A nanobody against the mRNA interferase YafQ

The target is the bacterial mRNA interferase YafQ: MKHIRRSTQFKKDYKGAKKSGKNLAELQKVIYQLAAGKQLEPSYNDHPLLGNYRGCRECHIEPDWLLIYKTKETELALVRTGSHSELF

The starting nanobody is: QWQLVESGGGLVQAGGSLRLSCTASGFTYDIYFNAWYRQTAGNEREWVAFILKNGYTNYAKSVKGRFTISRDNAKNTVYLQMNSLKPEDTAVYYCATDDLGSYGLDLLHWGQGTPVTVSS

This is the structural model for those sequences.
């Protein structure tokens, strides 16, 4: 299982999701699946990003709730989480 | 002060079974993630299995189909049922937890470990 690293901005995003009543258990499920190196189900629409998030991947916890992350050999870096309008 | 206490380790013959327990107390946050790790002398701790509060489980390839992780929320206890044990399962087994709700703490909280020896 990869080591999970959280950015300062991700920690703020997480607190915002908690305040807005998001189902954090679903986010945590996806995070730990990624850390275990498991392929996500197709419904998460996991794909690479370009532009300002070059080198990152995105998946959809819900249609308008994203997780932006980066994988390395031994590390899962959590970059951002939130709506399309919040992150782009 | 929080504690994680493992129990159930011991000596068992190859092909046998053991059930490990990990009881949590004193945590001020909801525990969303529970895991088992194991360590042999001179090596890093190796992940074995995890369970989330919503019941989702995942296993390392080396134990899948032989080990089962489960959780009793009323007792704050996580179990690892180990079946079809092999000598290579010999290790000190640690339970661990992480709380993503408190500023995304990057550190796992560990128990003291329970030794398991599988004799051939």
């Amino acid at each position: 299982m990869k080591h999970i690293r959280r950015s300062t901005q991700f920690k703020k995003d997480y607190k915002g999701a908690k305040k807005s009543g998001k189902n954090l258990a679903e986010l945590q499920k996806v995070i730990y699946q990624l850390a275990a190196g498991k392929q996500l189900e197709p419904s998460y629409n996991d794909h690479p990003l370009l532009g300002n998030y070059r080198g990152c991947r995105e998946c959809h916890i819900e249609p308008d709730w994203l997780l932006i992350y980066k994988t390395k050999e031994t590390e899962l870096a959590l970059v951002r989480t939130g709506s399309h309008s919040e992150l782009f | 002060q929080w504690q994680l206490v493992e129990s159930g380790g011991g000596l068992v013959q190859a092909g046998g079974s053991l059930r490990l327990s990990c009881t949590a107390s004193g945590f001020t946050y909801d525990i969303y993630f529970n895991a088992w790790y194991r360590q042999t002398a001179g090596n890093e701790r190796e992940w074995v299995a995890f369970i989330l509060k919503n019941g989702y489980t995942n296993y390392a390839k080396s134990v899948k189909g032989r080990f089962t992780i489960s959780r009793d929320n009323a007792k704050n206890t996580v179990y690892l049922q180990m079946n079809s044990l092999k000598p290579e399962d010999t290790a000190v087994y640690y339970c661990a937890t992480d709380d993503l709700g408190s500023y995304g703490l990057d550190l796992l909280h560990w128990g003291q470990g329970t030794p398991v020896t599988v004799s051939s």

The site combines a YafQ helix bearing Gln28, Lys29, Tyr32 and Gln33 with nearby Met1, Arg6, Lys15 and Lys38. The nanobody's CDR1 and CDR2 lie against that helix, while CDR3 also reaches Lys15 and the strand carrying Arg6. Numbering is sequential along each chain, not by an antibody scheme. None of these nanobodies has been made or assayed; structures and binding effects alike are predictions.

The first step mutates aspartate 98 to arginine in CDR3, where the aspartate forms a salt bridge with target Arg6 and a hydrogen bond with target Tyr32. This is predicted to be strongly deleterious and is dropped. No reliable pose emerges; in this setting, arginine probably turns attraction to Arg6 into repulsion.

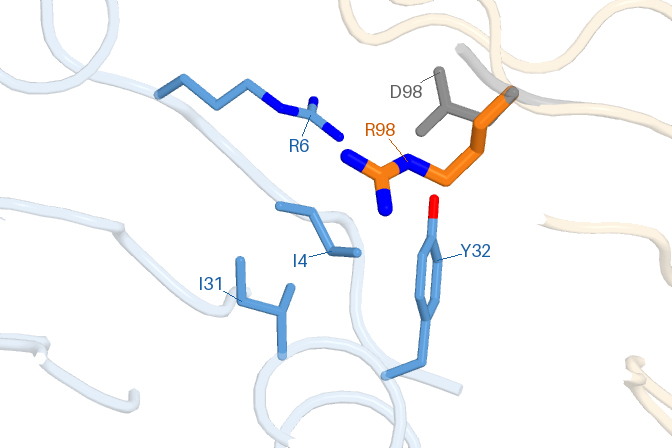
Aspartate 98 (gray) to arginine (orange), overlaid on the parent pose, with target Ile4, Arg6, Ile31 and Tyr32 (blue). Throughout, dashed lines are the polar contacts of just the one model drawn; only those that persist from model to model count as bonds in the text.

Next is glycine 104 to serine, at a CDR3 position that grazes target Arg6 and Lys11. Predicted to improve binding, it becomes the parent sequence. Ser104 makes a backbone hydrogen bond to Arg6 and binder Tyr32 gains target Ala25, which may outweigh the loss of binder Asp106's salt bridge to Arg6.

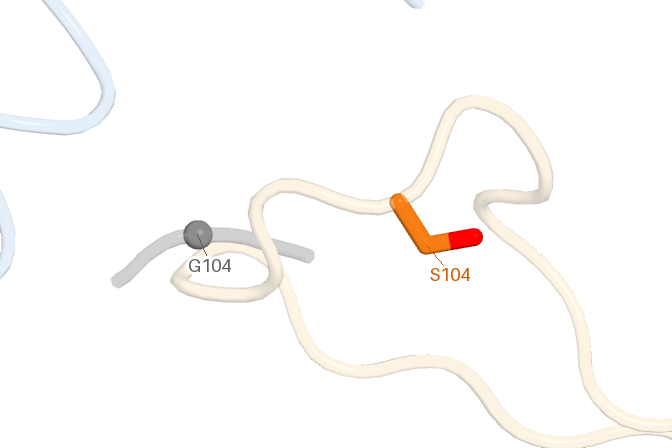
Glycine 104 to serine, with the earlier binder overlaid on the new pose.

The third step combines lysine 53 to isoleucine, asparagine 54 to glycine, tyrosine 103 to aspartate and leucine 105 to serine. Only the tyrosine has substantial contacts, with target Lys11 and Lys15. The set is predicted to be beneficial and is kept. Asp103 forms a salt bridge with Lys15 and a backbone hydrogen bond with Lys11. An acid plausibly suits this basic patch, though no mutation can be credited alone.

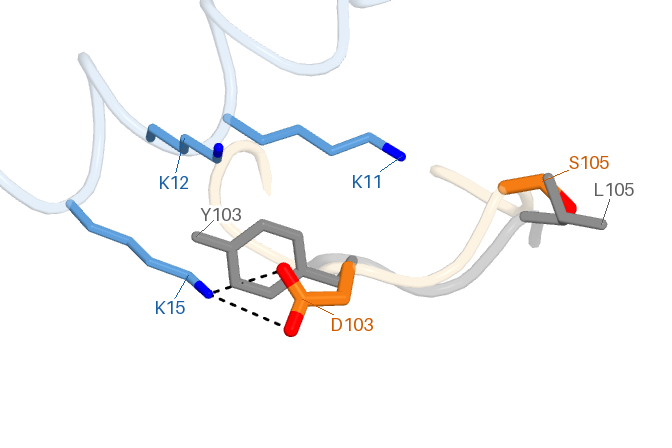
Tyrosine 103 to aspartate and leucine 105 to serine, with target Lys11, Lys12 and Lys15.

In CDR1, phenylalanine 33 to proline replaces a ring resting on target Tyr32. The mutation is predicted to be harmful, so the parent stands. Proline touches target Gln28 and Tyr32, but the binder's own Tyr32 loses target Leu24, Ala25 and Gln28, perhaps because proline reshapes the loop.

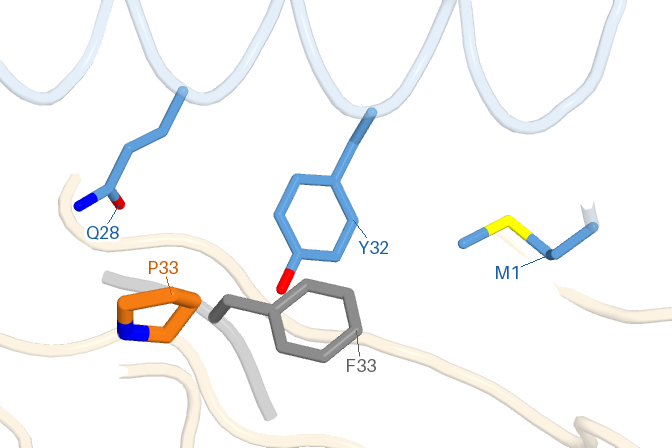
Phenylalanine 33 to proline, with target Met1, Gln28 and Tyr32.

Aspartate 98 to arginine comes up again, with the aspartate now packing against and hydrogen-bonding to target Tyr32. Here it is predicted to be helpful and joins the parent sequence. Arg98 takes over target Ile4 from binder Leu107, and binder Phe33 and Tyr56 gain target Met1 and Lys29, respectively. The reversal may arise because Asp98 no longer has a salt bridge to give up.

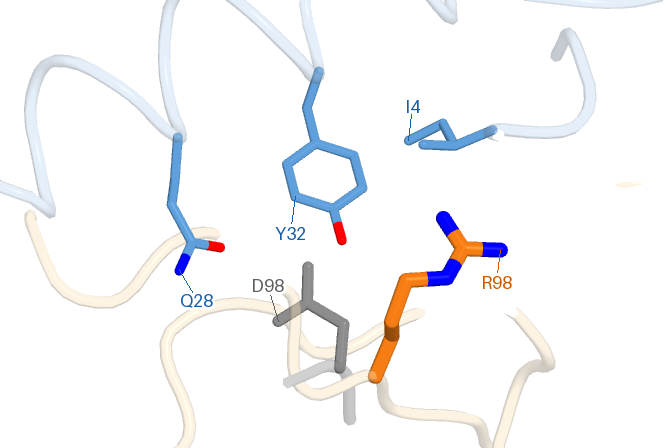
Aspartate 98 to arginine, with target Ile4, Gln28 and Tyr32.

The next step joins phenylalanine 33 to proline, threonine 57 to isoleucine, asparagine 58 to aspartate and leucine 100 to phenylalanine. On the target, Met1 and Tyr32 meet the phenylalanine, Ala36 and Lys38 brush the asparagine, and Tyr14, Gln28, Ile31 and Tyr32 surround the leucine; the threonine has no steady partner. The combination is predicted to impair binding severely and is discarded. Phe100 adds target Phe10 and Leu78, and Asp58 pairs with Lys38, but binder Tyr32 again loses its helix contacts, a possible cause.

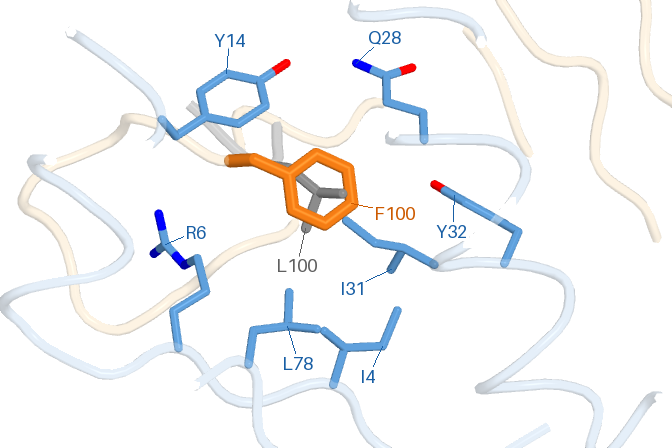
Leucine 100 to phenylalanine, with target Ile4, Arg6, Tyr14, Gln28, Ile31, Tyr32 and Leu78.

Tyrosine 56 to valine then accompanies asparagine 58 to aspartate, aspartate 99 to isoleucine and glycine 101 to leucine. The tyrosine lies on target Lys29 and Gln33; the others make only glancing contacts. This set is predicted to be very harmful and is left behind. Without a dependable pose, the smaller side chain at 56 and added bulk in CDR3 are only suspects.

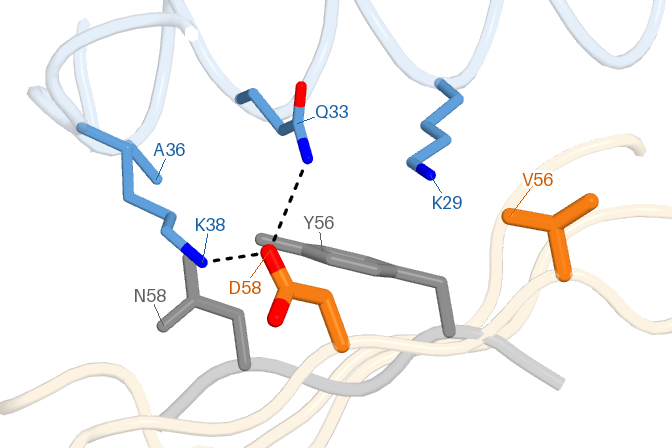
Tyrosine 56 to valine and asparagine 58 to aspartate, with target Lys29, Gln33, Ala36 and Lys38.

Leucine 52 to aspartate alters a CDR2 side chain seated against target Lys29 and Tyr32. It is predicted to be highly deleterious and is rejected. The complex cannot be modelled confidently. Despite the nearby lysine, this spot probably needs nonpolar packing, and burying a carboxylate is costly.

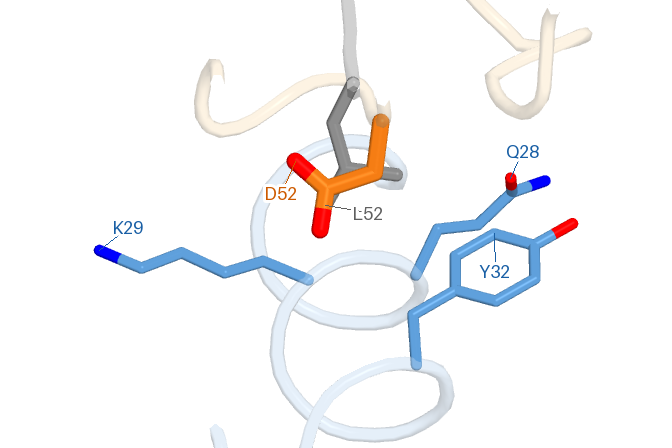
Leucine 52 to aspartate, with target Gln28, Lys29 and Tyr32.

Another step combines leucine 52 to isoleucine, asparagine 58 to aspartate, leucine 100 to methionine and aspartate 106 to tyrosine. Both leucines touch target Tyr32, while Asp106 contacts target Arg5 and once more pairs with Arg6. These mutations are predicted to impair binding greatly, and none is kept. No convincing pose results; losing the acid beside two arginines may contribute.

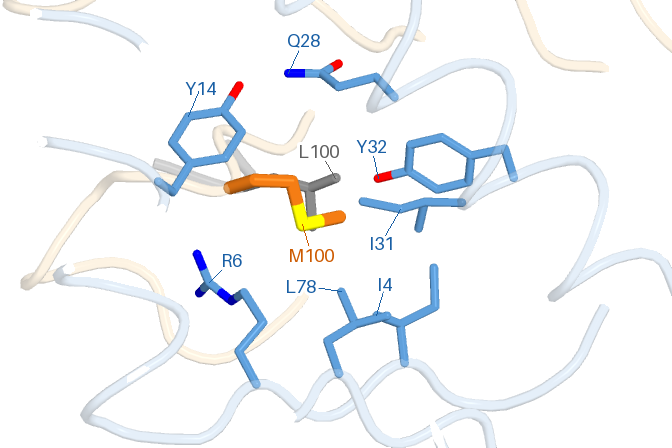
Leucine 100 to methionine, with target Ile4, Arg6, Tyr14, Gln28, Ile31, Tyr32 and Leu78.

Asparagine 58 to tryptophan enlarges the residue skimming target Ala36 and Lys38. Predicted to be deleterious, it is set aside. The indole lies against Lys38, and binder Lys64 no longer crowds that like charge, so the contacts do not explain the result.

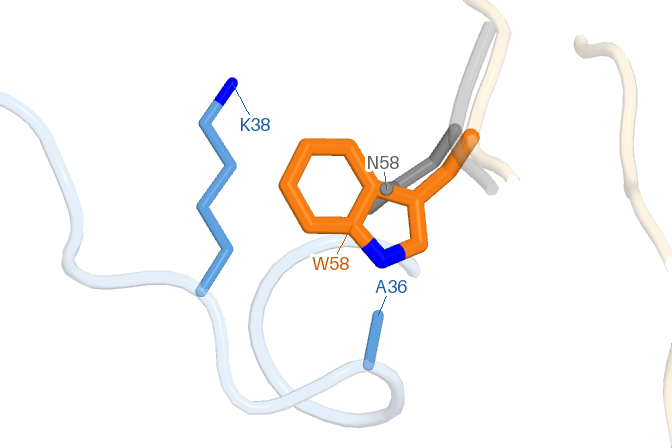
Asparagine 58 to tryptophan, with target Ala36 and Lys38.

Next come phenylalanine 50 to leucine, leucine 52 to tyrosine, tyrosine 56 to asparagine and arginine 98 to leucine. The CDR2 residues cover target Met1, Lys29, Tyr32 and Gln33, and the arginine covers target Ile4. Together they are predicted to be severely harmful, leaving the parent unchanged. Leu50 and Leu98 retain the old contacts and Tyr52 hydrogen-bonds to the backbone of target Ala25. However, position 52 leaves target Tyr32 and Asn56 scarcely reaches YafQ, which may loosen CDR2's hold.

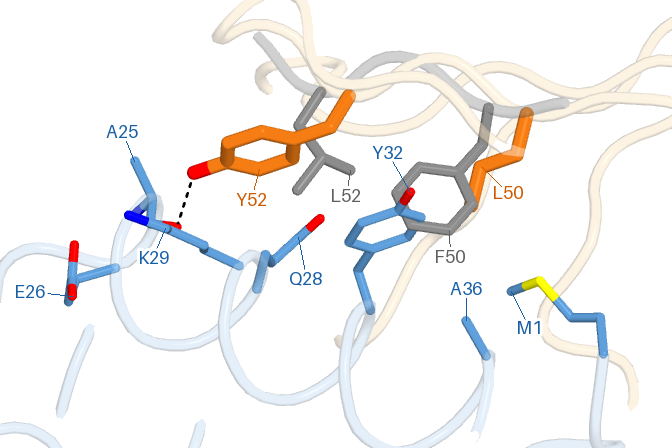
Leucine 52 to tyrosine and phenylalanine 50 to leucine, with target Met1, Ala25, Glu26, Gln28, Lys29, Tyr32 and Ala36.

Leucine 100 to serine changes the residue nestled among target Tyr14, Gln28, Ile31 and Tyr32, with a backbone hydrogen bond to Arg6. This is predicted to impair binding and is not retained. The pose shifts, leaving serine just brushing target Ala25, which suggests that leucine anchors CDR3 in this largely nonpolar pocket.

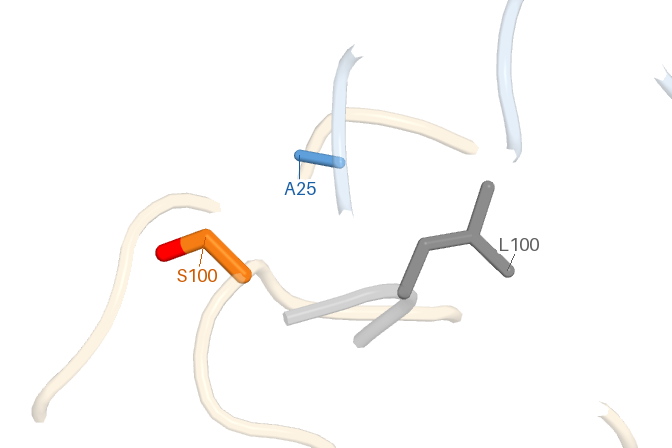
Leucine 100 to serine, with target Ala25 and the earlier binder overlaid on the new pose.

Phenylalanine 33 to proline returns alongside asparagine 58 to glycine, arginine 98 to glutamate and serine 105 to proline. The serine makes a backbone hydrogen bond to target Arg6; the others sit as before. The variant is predicted to be harmful and is dropped. Glu98 hydrogen-bonds to target Tyr32, but Pro105 loses the Arg6 bond. As in every Pro33 variant, binder Tyr32 comes off the helix, probably at some cost.

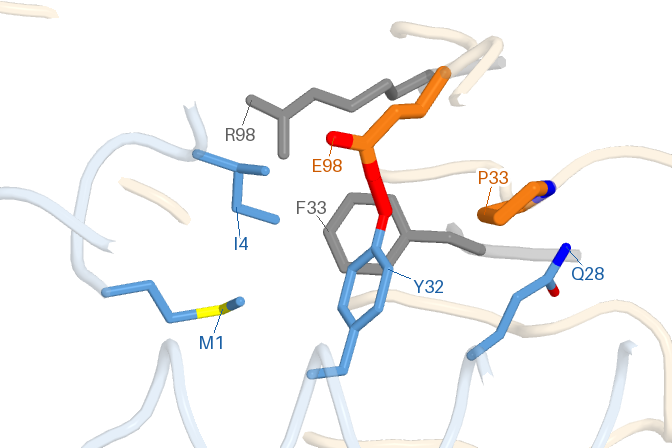
Phenylalanine 33 to proline and arginine 98 to glutamate, with target Met1, Ile4, Gln28 and Tyr32.

Asparagine 58 to aspartate is now paired with leucine 107 to aspartate. The asparagine grazes target Ala36 and Lys38, and the leucine has no lasting contact. The pair is predicted to be beneficial and enters the parent sequence. Asp58 forms a salt bridge with Lys38, while Asp107 stays unengaged. That bridge is a plausible reason, although the two mutations are not separated.

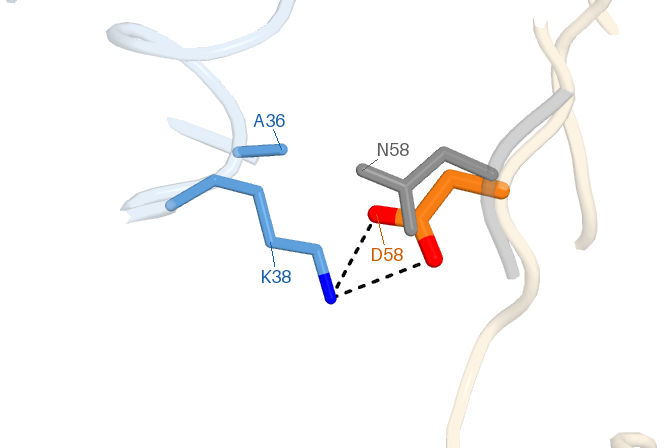
Asparagine 58 to aspartate, with target Ala36 and Lys38.

Arginine 98 to valine replaces a side chain that rests on target Ile4 and now also hydrogen-bonds to target Tyr32. It is predicted to be strongly deleterious, so arginine stays. Valine holds neither contact, presumably being too short, and binder Leu100 loses target Gln28.

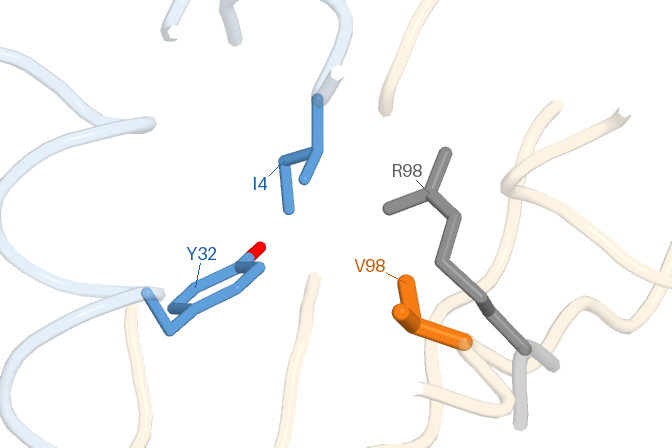
Arginine 98 to valine, with target Ile4 and Tyr32.

The following step mutates binder tyrosine 32 to histidine and aspartate 58 to isoleucine. The tyrosine covers target Leu24, Ala25 and Gln28, and the aspartate pairs with target Lys38. The change is predicted to impair binding sharply and is discarded. His32 disengages, Ile58 trades the salt bridge for packing on target Gln33, and binder Leu100 loses target Ile31 and Tyr32. Any of these losses could matter.

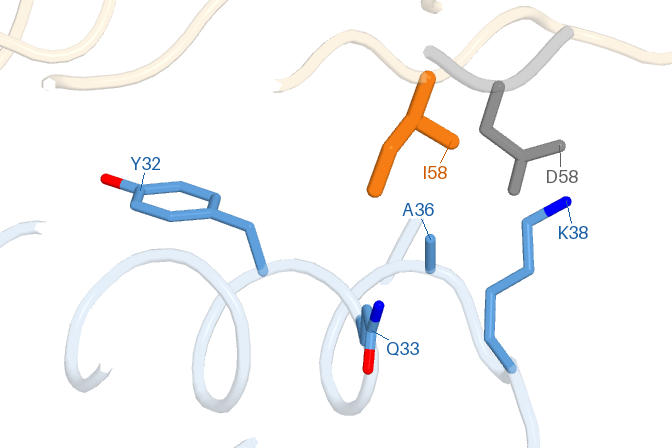
Aspartate 58 to isoleucine, with target Tyr32, Gln33, Ala36 and Lys38.

Phenylalanine 33 to tryptophan comes with aspartate 99 to glutamate. The ring contacts target Met1 and Tyr32, and the acid lightly touches target Arg6. Predicted to be very harmful, the pair is rejected. Trp33 keeps only target Tyr32, Glu99 remains peripheral, and binder Leu100 again loses part of its pocket, suggesting that the larger residues unsettle CDR3.

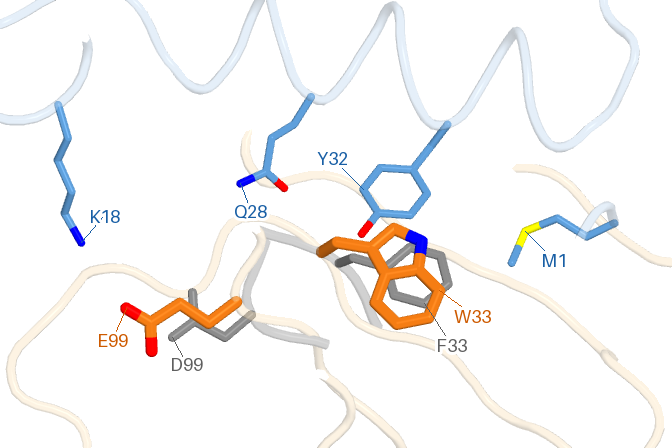
Phenylalanine 33 to tryptophan and aspartate 99 to glutamate, with target Met1, Lys18, Gln28 and Tyr32.

Phenylalanine 50 to tyrosine and leucine 100 to glutamine alter, respectively, a ring on target Met1 and Tyr32 and the pocket residue. They are predicted to be highly deleterious and are not kept. Tyr50 retains its packing and adds a hydrogen bond to target Tyr32's backbone. Gln100 hydrogen-bonds to target Tyr14 but gives up the nonpolar packing, which polar bonds probably cannot replace.

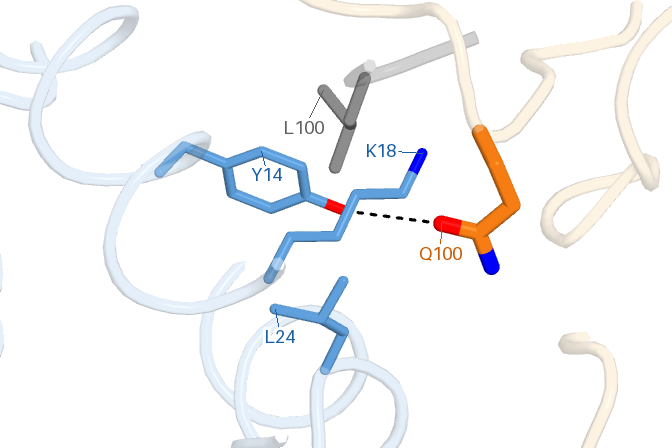
Leucine 100 to glutamine, with target Tyr14, Lys18 and Leu24 and the earlier binder overlaid on the new pose.

The best design, predicted to bind far better than the start, carries Ile53, Gly54, Asp58, Arg98, Asp103, Ser104, Ser105 and Asp107: QWQLVESGGGLVQAGGSLRLSCTASGFTYDIYFNAWYRQTAGNEREWVAFILIGGYTDYAKSVKGRFTISRDNAKNTVYLQMNSLKPEDTAVYYCATRDLGSDSSDDLHWGQGTPVTVSS

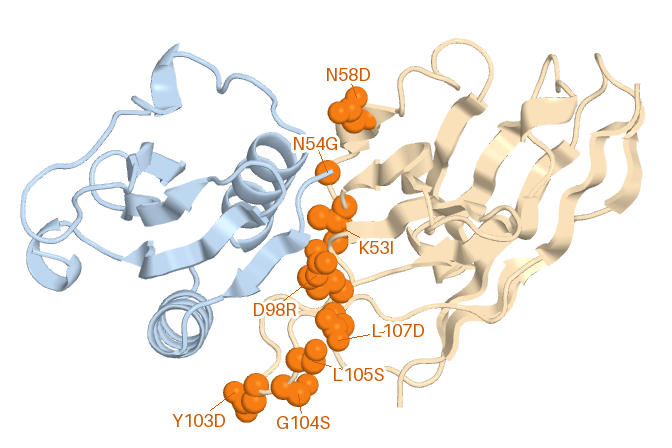
The final complex, with YafQ pale blue, the nanobody pale orange and side chains that differ from the start as orange spheres.

The predictions favor a nonpolar core around target Tyr32, built from binder Phe33, Phe50, Leu52 and Leu100, with Trp47 helping to cover target Met1. They favor tyrosines at binder positions 32 and 56 along the helix and, once the other CDR3 changes at 103 to 105 are in place, a long arginine at 98 reaching target Ile4. Around this core they favor acids facing basic target residues, with Asp58 at Lys38, Asp103 at Lys15 and Asp106 at Arg6, plus CDR3 backbone hydrogen bonds to Arg6.

They disfavor proline at binder position 33, aspartate at 52, tryptophan at 58, valine at 98 and polar residues at 100. New contacts generally bring no predicted gain when binder Tyr32 or Leu100 loses its packing in exchange.